# A minibinder against the chemotaxis protein CheZ

The target was the chemotaxis protein CheZ from Thiorhodococcus minor.

Target sequence: MDTTLESLVQATESILNGEFDQLDVEIDAEGMVSLLAQKINSVLVNMRSVETPLTSAGHQAPTAVSSAKSVVDLMAQATRAVLDSSDVALAKIETLEASLKDPGVGTAMQEERLGHVKACFFDIIASQSYQDAARQRMDALILDLDQIRGWLVEALVILNIQKDDSFENKAQKAKMLRDVTELDQSDSFKQDLVDDLLSEYGL

Starting binder: MLEKAFKLYKIQKKLAKGSFESEEIIKKLEKIVEKLEEVSALNEKLSKSPPNKKSLKKILKIIDKAIEAIEDILS

Computed backbone of the complex, before any changes:
Amino acid sequence: MDTTLESLVQATESILNGEFDQLDVEIDAEGMVSLLAQKINSVLVNMRSVETPLTSAGHQAPTAVSSAKSVVDLMAQATRAVLDSSDVALAKIETLEASLKDPGVGTAMQEERLGHVKACFFDIIASQSYQDAARQRMDALILDLDQIRGWLVEALVILNIQKDDSFENKAQKAKMLRDVTELDQSDSFKQDLVDDLLSEYGL
Amino acid sequence: MLEKAFKLYKIQKKLAKGSFESEEIIKKLEKIVEKLEEVSALNEKLSKSPPNKKSLKKILKIIDKAIEAIEDILS
């Protein structure tokens, strides 16, 4: 067996087994073997090109999950802060109502108790900082998801190029197969195999 | 004094309504977390196997839905 043919068989087996990192060597060949070797080498290069954007998306996806959980936590904190301050405000309103019915409580005390109620509402307003932080993180999350989407679109485009290998390359391979078949001048059975191959590649 | 108390009561009712709306937003965000956890799991699988167009298109759909849901919350 030719050493070049053995290398081609080994490259084909590595592709079928998913061992792309082990076979990064360009295969040298002649004639029909050269065309097949060029196709295998093109597949190897394209598979490595897809690895980078997929790795980038996979690295950033957990960060996007953590960011989304952080937004949930910020919104929950804002809701709790509003509810807690509202409960305190209601209790202080009840104290103020009781002092209105007590003739022993003067205006100065009533104004002080109203001031405590107003302080609770300032605390509620201050809780808007959690909502502002949540909105900022939601904006950042959209940007992160856009970046992940961009990498996955890049990978999808690369895979479409591999499947839709240039029409000229497919036409050239089909022409070589027809030329070999015509030299052999075999029966219609071999011509049917050539036609089936051309149909598989959309020629 | 009663006028001020009634005004504060009306403000408290508005805040309680806003709190219920915040809980609805939190539920939407929790569903977005679930979508993104699925994206992370699918991306991990893709990094360990030959990638394919079906898996990529599925992940892209989930990301599009998550972005749309976030934009709806922000609007």
């Amino acid at each position: 067996m030719d050493t070049t043919l053995e290398s081609l068989v080994q490259a084909t087996e590595s592709i079928l087994n998913g061992e792309f990192d082990q076979l990064d060597v360009e295969i040298d060949a002649e004639g029909m073997v050269s065309l097949l070797a060029q196709k295998i080498n093109s597949v190897l290069v394209n598979m490595r090109s897809v690895e980078t954007p997929l790795t980038s998306a996979g690295h950033q996806a957990p960060t996007a999950v953590s960011s989304a959980k952080s937004v949930v936590d910020l919104m929950a904190q804002a809701t709790r802060a509003v509810l807690d301050s509202s409960d305190v405000a209601l209790a202080k309103i009840e104290t103020l109502e009781a002092s209105l019915k007590d003739p022993g409580v003067g205006t100065a005390m009533q104004e002080e108790r109203l001031g405590h109620v107003k302080a609770c509402f300032f605390d509620i307003i201050a809780s808007q900082s959690y909502q502002d932080a949540a909105r900022q993180r939601m904006d950042a999350l959209i940007l992160d998801l856009d970046q992940i989407r961009g990498w996955l679109v890049e990978a999808l485009v690369i895979l479409n190029i591999q499947k839709d290998d240039s029409f000229e390359n497919k036409a050239q391979k089909a022409k070589m197969l027809r030329d070999v078949t015509e030299l052999d001048q075999s029966d219609s059975f071999k011509q049917d195999l050539v036609d089936d191959l051309l149909s598989e590649y959309g020629l | 004094m009663l006028e001020k108390a009634f005004k504060l009561y009306k403000i408290q009712k508005k805040l309680a309504k806003g709190s219920f709306e915040s809980e609805e937003i939190i539920k939407k965000l929790e569903k977005i977390v679930e979508k993104l956890e699925e994206v992370s799991a699918l991306n991990e699988k893709l990094s360990k196997s030959p990638p394919n167009k079906k898996s990529l298109k599925k992940i892209l759909k989930i990301i599009d839905k998550a972005i749309e849901a976030i934009e709806d919350i922000l609007s």

All structures and binding changes described here were computed predictions, not measurements.

## The middle of the binder's helices

Design 1 introduced p.Leu56Phe, p.Ile59Leu, p.Leu60Trp and p.Ile67Val into helix 2 of the starting binder, and the modelled interaction became far weaker. Binder Leu56 and Leu60 had rested on the target stretch from Arg149 to Leu156. The binder now shifted, bringing Phe56 against target Val71, Met75 and Met138, and Trp60 against target Ala68, Lys69 and Val72. The aromatic rings may have been too bulky for the original site.

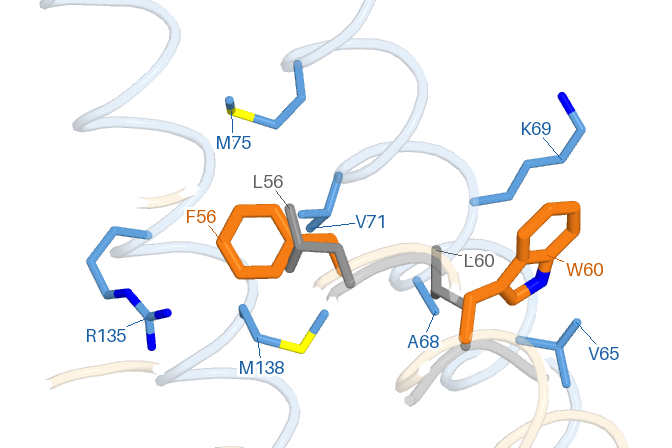
Replacements p.Leu56Phe and p.Leu60Trp near target Ala68, Val71 and Met75, with the old binder laid onto the new pose (old side chains gray, new ones orange, target residues blue). Throughout, dashed lines are the polar contacts of just the one model drawn; some don't hold up in repeat predictions, and the text doesn't count them.

Design 2 combined p.Leu36Tyr, p.Glu37Gln, p.Ser40Tyr and p.Pro50Met, with a strongly negative predicted effect. The binder could not be placed reliably. In its helix 1, Leu36 had met target Leu141 and Leu145, Ser40 had faced target Ala61, and Glu37 had formed a salt bridge with target Lys69. Crowding by the tyrosines or loss of the charge pair could have been responsible.

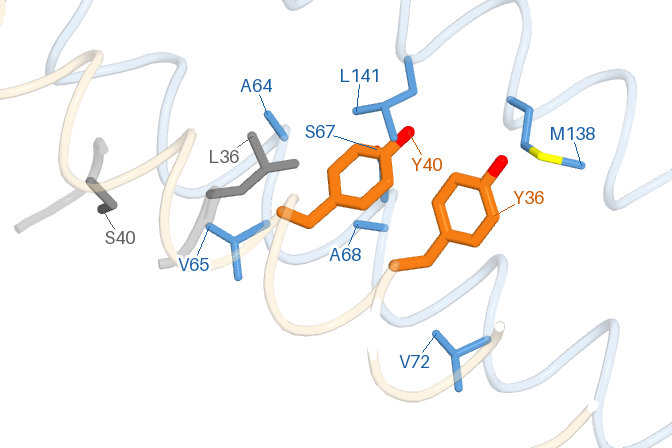
Replacements p.Leu36Tyr and p.Ser40Tyr, overlaid on the earlier pose near target Ala64, Ala68 and Leu141.

With p.Ser22Ala, p.Ile63Arg, p.Asp64Asn and p.Ile67Val, design 3 had a much weaker modelled interaction. Its position on the target was uncertain. Binder Ile63 had lain against target Leu145, Ile148 and Arg149, with binder Asp64 paired to that arginine. A positive charge among hydrophobic side chains, beside an arginine deprived of its partner, was plausibly unfavorable.

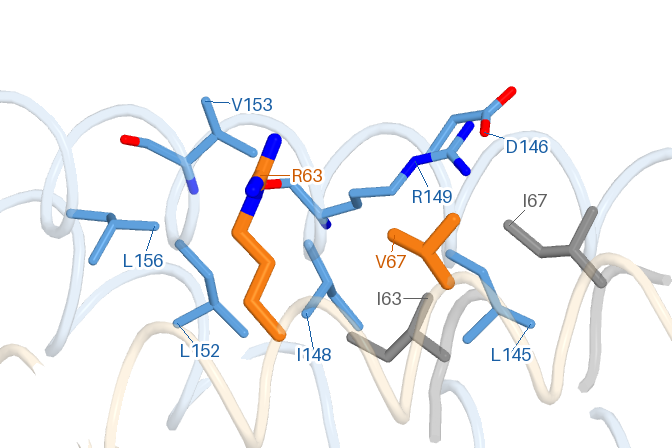
Replacements p.Ile63Arg and p.Ile67Val, superposed on the earlier pose near target Leu145, Ile148 and Arg149.

Design 4 carried p.Glu30Arg, p.Val39Lys and p.Leu74Lys, and its predicted effect was large and negative. No dependable arrangement emerged. Binder Glu30 had touched target Val72, Val39 had grazed target Ala61, and Leu74 had lain on target Arg135 and Met138. All three replacements added positive charge, but the contacts did not reveal which mattered. The starting binder remained the running best.

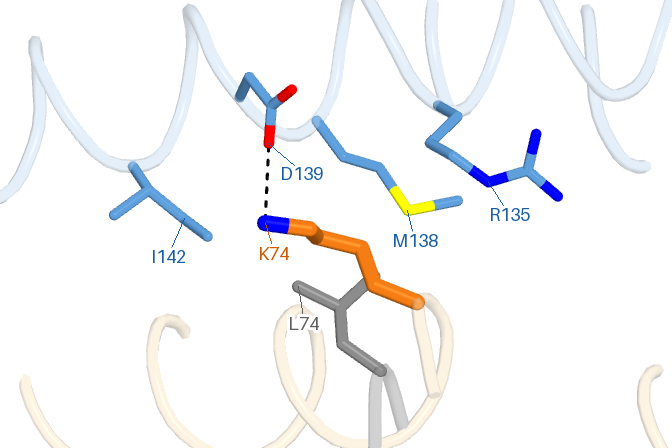
Replacement p.Leu74Lys beside target Arg135, Met138 and Asp139.

## Helix 1, the loop and the start of helix 2

Design 5 brought together p.Glu23Arg, p.Ile26Leu, p.Lys53Glu and p.Leu60Ile, and the modelled interaction grew stronger. Binder Lys53 had sat close to the like-charged target Lys163; glutamate removed that pairing while keeping the hydrogen bond to target Asn160. Binder Leu26 added target Val72 to its contacts with Met75 and Ala76, Arg23 brushed target Thr79 and Leu83, and Ile60 kept the partners of its predecessor. Relieved repulsion and fuller packing may both have helped. All four replacements passed into the new running best.

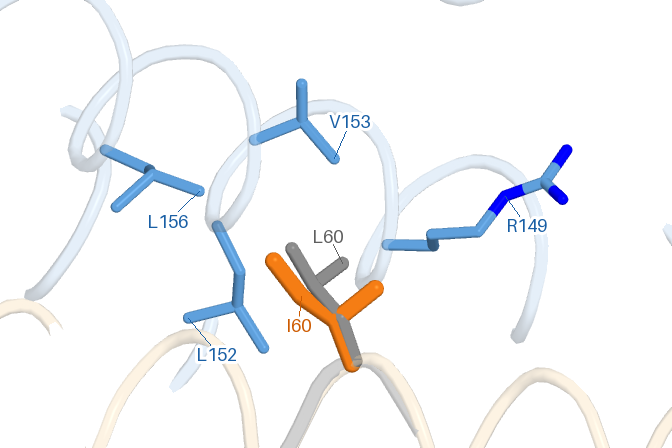
Replacement p.Leu60Ile against target Arg149, Leu152 and Val153.

In design 6, p.Glu30Gln, p.Leu36Val, p.Pro51Ile and p.Asp64Gly left the modelled interaction essentially unchanged. Binder Val36 gave up target Leu141 but kept Leu145 and reached Ala64, Val65 and Ala68, suggesting that a compact hydrophobic residue fitted here. In the binder's loop, Ile51 retained target Leu54 but lost Val50 and Leu159. Binder Gly64 could not pair with target Arg149, so that salt bridge appeared dispensable in this combination. Design 5 was retained.

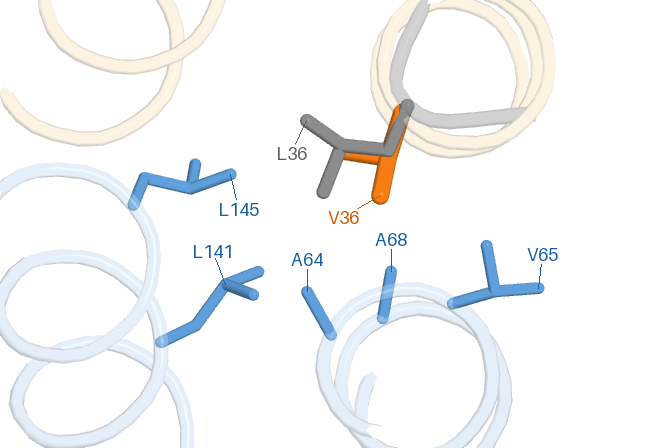
Replacement p.Leu36Val among target Ala64, Val65, Ala68 and Leu145.

The predicted effect of p.Leu8Tyr, p.Glu30Met and p.Ile59Leu in design 7 was roughly neutral. Binder Tyr8 kept target Leu114, Val117 and Phe121 and added Lys118, so there seemed to be room for a ring. Binder Met30 and Leu59 still met target Val72 and Leu152, respectively. Gains and losses elsewhere may have cancelled, and nothing was carried forward.

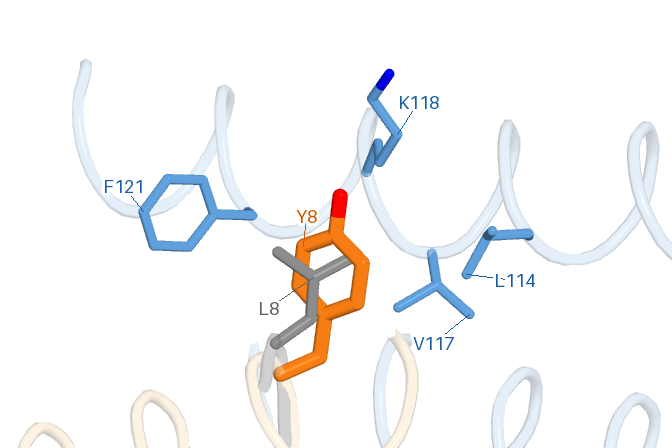
Replacement p.Leu8Tyr alongside target Leu114, Val117, Lys118 and Phe121.

Design 8 tested p.Leu29Tyr, p.Leu36Glu, p.Glu53Ala and p.Ala66Gly; the modelled interaction weakened sharply. The binder's placement was unresolved. Glutamate at binder position 36 would have brought a charge to the target's leucines, and Ala53 could not offer a side-chain hydrogen bond to target Asn160. Binder Tyr29 may also have crowded target Val71 and Met75, while glycine tends to loosen a helix.

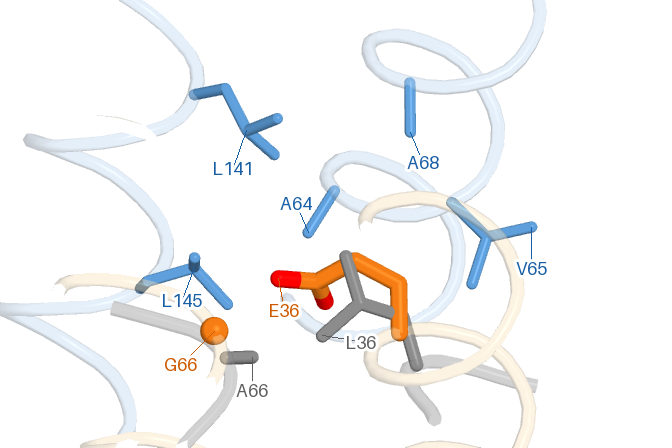
Replacements p.Leu36Glu and p.Ala66Gly near target Ala68, Leu141 and Leu145.

For design 9, with p.Glu37Leu, p.Glu53Asp and p.Leu56Ala, the predicted effect was heavily negative. No trustworthy complex was obtained. Binder Leu37 could not pair with target Lys69, the shorter Asp53 might have fallen short of target Asn160, and Ala56 offered little to cover target Leu152, Ala155 and Leu156.

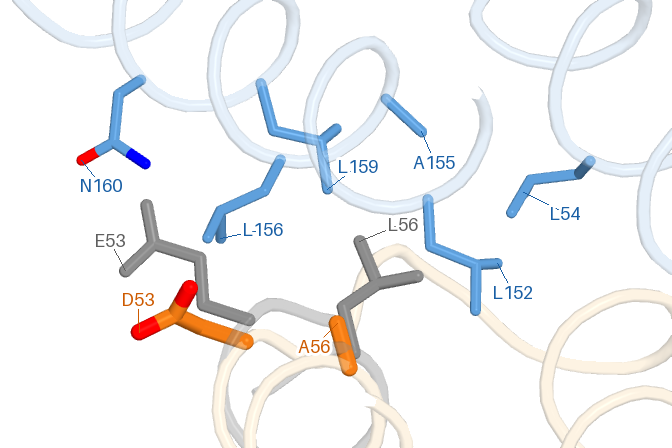
Replacements p.Leu56Ala and p.Glu53Asp, laid onto the earlier pose beside target Leu152, Leu156 and Asn160.

## The ends of the binder and the target's leucines

Design 10 contained p.Tyr9Glu, p.Asn43His, p.Glu71Ile and p.Leu74Met, which together greatly weakened the modelled interaction. Binder Tyr9 had rested on target Ile93, whereas Glu9 lost that contact and approached the like-charged target Glu97. This seemed the likeliest cause, although packing also lapsed at binder Lys4, Leu36 and Glu37. Binder His43 gained a hydrogen bond to the backbone of target Leu54, Met74 added target Asp139, and Ile71 stayed peripheral.

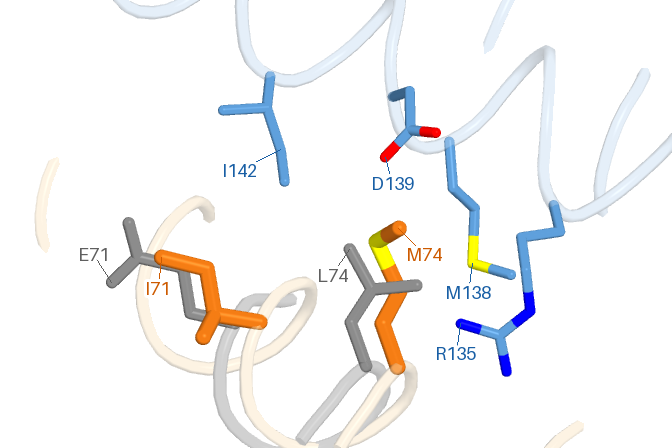
Replacements p.Leu74Met and p.Glu71Ile near target Arg135, Met138, Asp139 and Ile142.

A large negative predicted effect followed p.Ala5Ile, p.Leu36Trp and p.Ile67Met in design 11. The binder found no convincing position. Its Ala5 had only skimmed the target, but Leu36 and Ile67 had both met target Leu145. Tryptophan, like tyrosine before it, may have been too large for a site that accepted leucine and valine. Design 5 remained the running best.

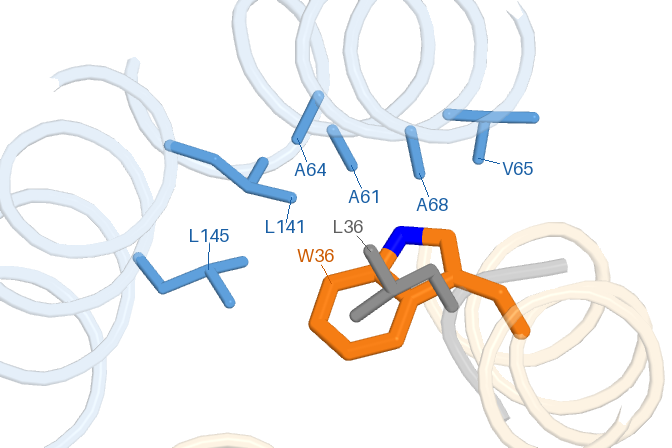
Replacement p.Leu36Trp, overlaid on the earlier pose among target Ala64, Ala68, Leu141 and Leu145.

Design 12 introduced p.Gln12Lys, p.Leu29Ala and p.Lys57Phe, and the predicted effect was positive. Binder Gln12 had touched target Phe121; lysine instead lay along target Leu90 and Ile93 and formed a salt bridge with Glu97. This surface plausibly suited a long aliphatic chain with a positive tip. Binder Lys4 and Leu8 traded contacts around target Leu114 and Val117 for Ile93, Leu96 and Leu100. Binder Ala29 made only faint contact and Phe57 none that persisted, though either could have helped indirectly. This design became the running best.

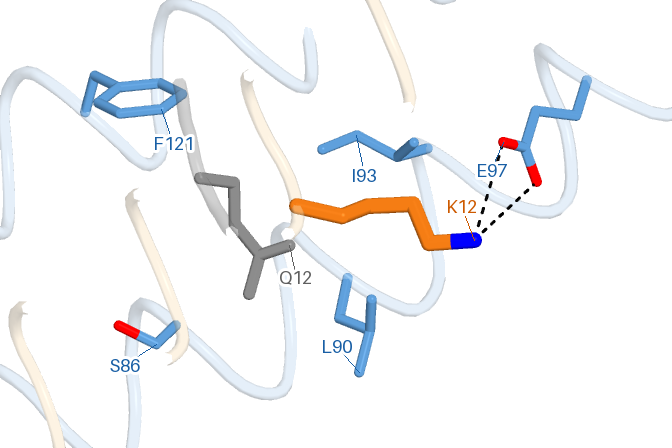
Replacement p.Gln12Lys with target Leu90, Ile93, Glu97 and Phe121.

With p.Glu3Val, p.Leu56Ile and p.Leu74Lys, design 13 showed no clear change in the modelled interaction. Binder Val3 stayed off the target, and Ile56 kept target Leu156 while exchanging Ala155 for Leu54 and Leu152. Binder Lys74 still lay on target Arg135 and Met138 and added a salt bridge to Asp139. Its acceptance here suggested that the other replacements had driven the loss in design 4. Design 12 was kept.

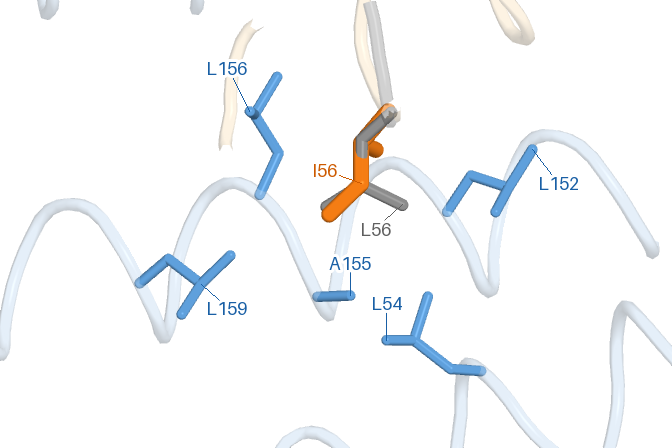
Replacement p.Leu56Ile near target Leu54, Leu152 and Leu156.

## The target-facing side of helix 2 and the charged margins

Design 14 applied p.Leu56Arg, p.Ile60Leu, p.Ile63Thr and p.Asp64Asn, and the modelled interaction was far weaker. The binding arrangement could not be established. Leucine at binder position 60 and loss of the salt bridge at 64 had each been accommodated before. Suspicion therefore fell on binder Arg56 and Thr63, which brought charge and polarity to the hydrophobic strip from target Leu145 to Leu156.

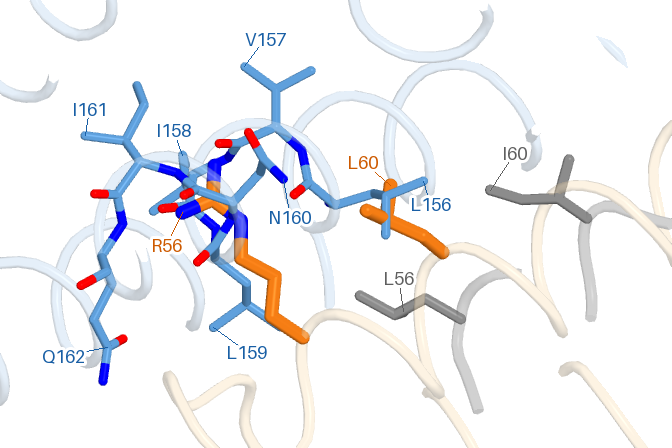
Replacements p.Leu56Arg and p.Ile60Leu, superposed on the earlier pose near target Leu156, Leu159 and Asn160.

Design 15 combined p.Lys12Glu, p.Ser19Lys, p.Asn43Met and p.Glu53Lys, with a negligible predicted effect. Binder Glu12 and Lys53 turned salt bridges with target Glu97 and Lys163 into like-charge pairings, yet kept much of their packing. Binder Lys19 gained a salt bridge with target Asp87, and Met43 settled against target Ala57, Gly58 and Leu152. Either these gains compensated, or the two reversed charges mattered less than their contacts implied. The running best did not change.

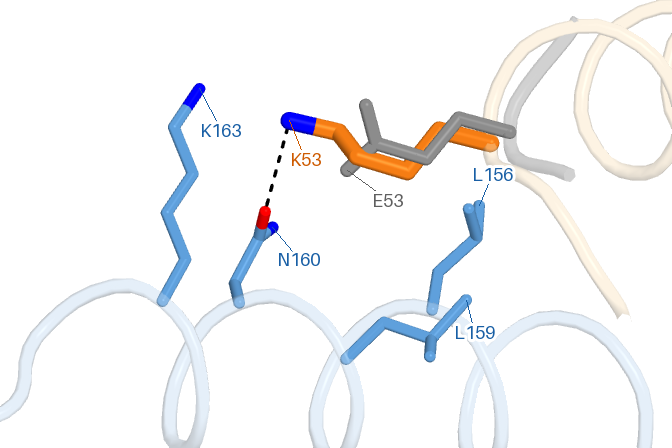
Replacement p.Glu53Lys beside target Leu156, Leu159, Asn160 and Lys163.

## What the target wants from a binder

Design 12, which also carried the replacements of design 5, was the best overall. Its interface was predicted with confidence, and its modelled interaction was stronger than that of the starting binder.

Final binder: MLEKAFKLYKIKKKLAKGSFESREILKKAEKIVEKLEEVSALNEKLSKSPPNEKSLFKIIKIIDKAIEAIEDILS

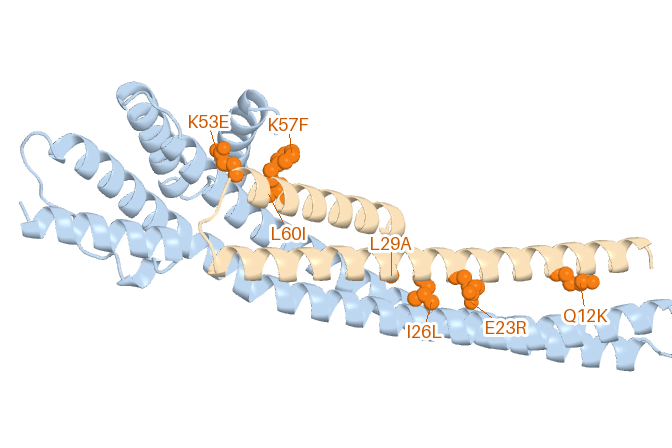
The whole final complex, with the target pale blue, the binder pale orange and side chains that differ from the start as orange spheres.

Because replacements always came in groups, preferences at single positions remained inferences. The predictions favored medium-sized aliphatic side chains at binder positions 56, 60, 63 and 67, along the target strip from Leu145 to Leu156, and leucine or valine at 36, against target Leu145. The best design extended this hydrophobic face with binder Leu8, Ile11 and Leu15 around target Ile93 and Phe121, Leu26 at target Met75, and Ile70 at target Met138.

Among polar contacts, the predictions favored keeping binder Glu37 opposite target Lys69 and a long side chain at 53 able to hydrogen-bond to target Asn160. Binder Lys12 and Glu53 complemented target Glu97 and Lys163, although their reversal was tolerated alongside other changes, as was loss of the salt bridge from binder Asp64.

The combinations that the predictions disfavored placed aromatic rings at binder positions 36, 56 or 60, charges at 36, 56 or 63, smaller side chains such as Ala56 or Thr63 on the hydrophobic face, or a glutamate at 9 near target Glu97.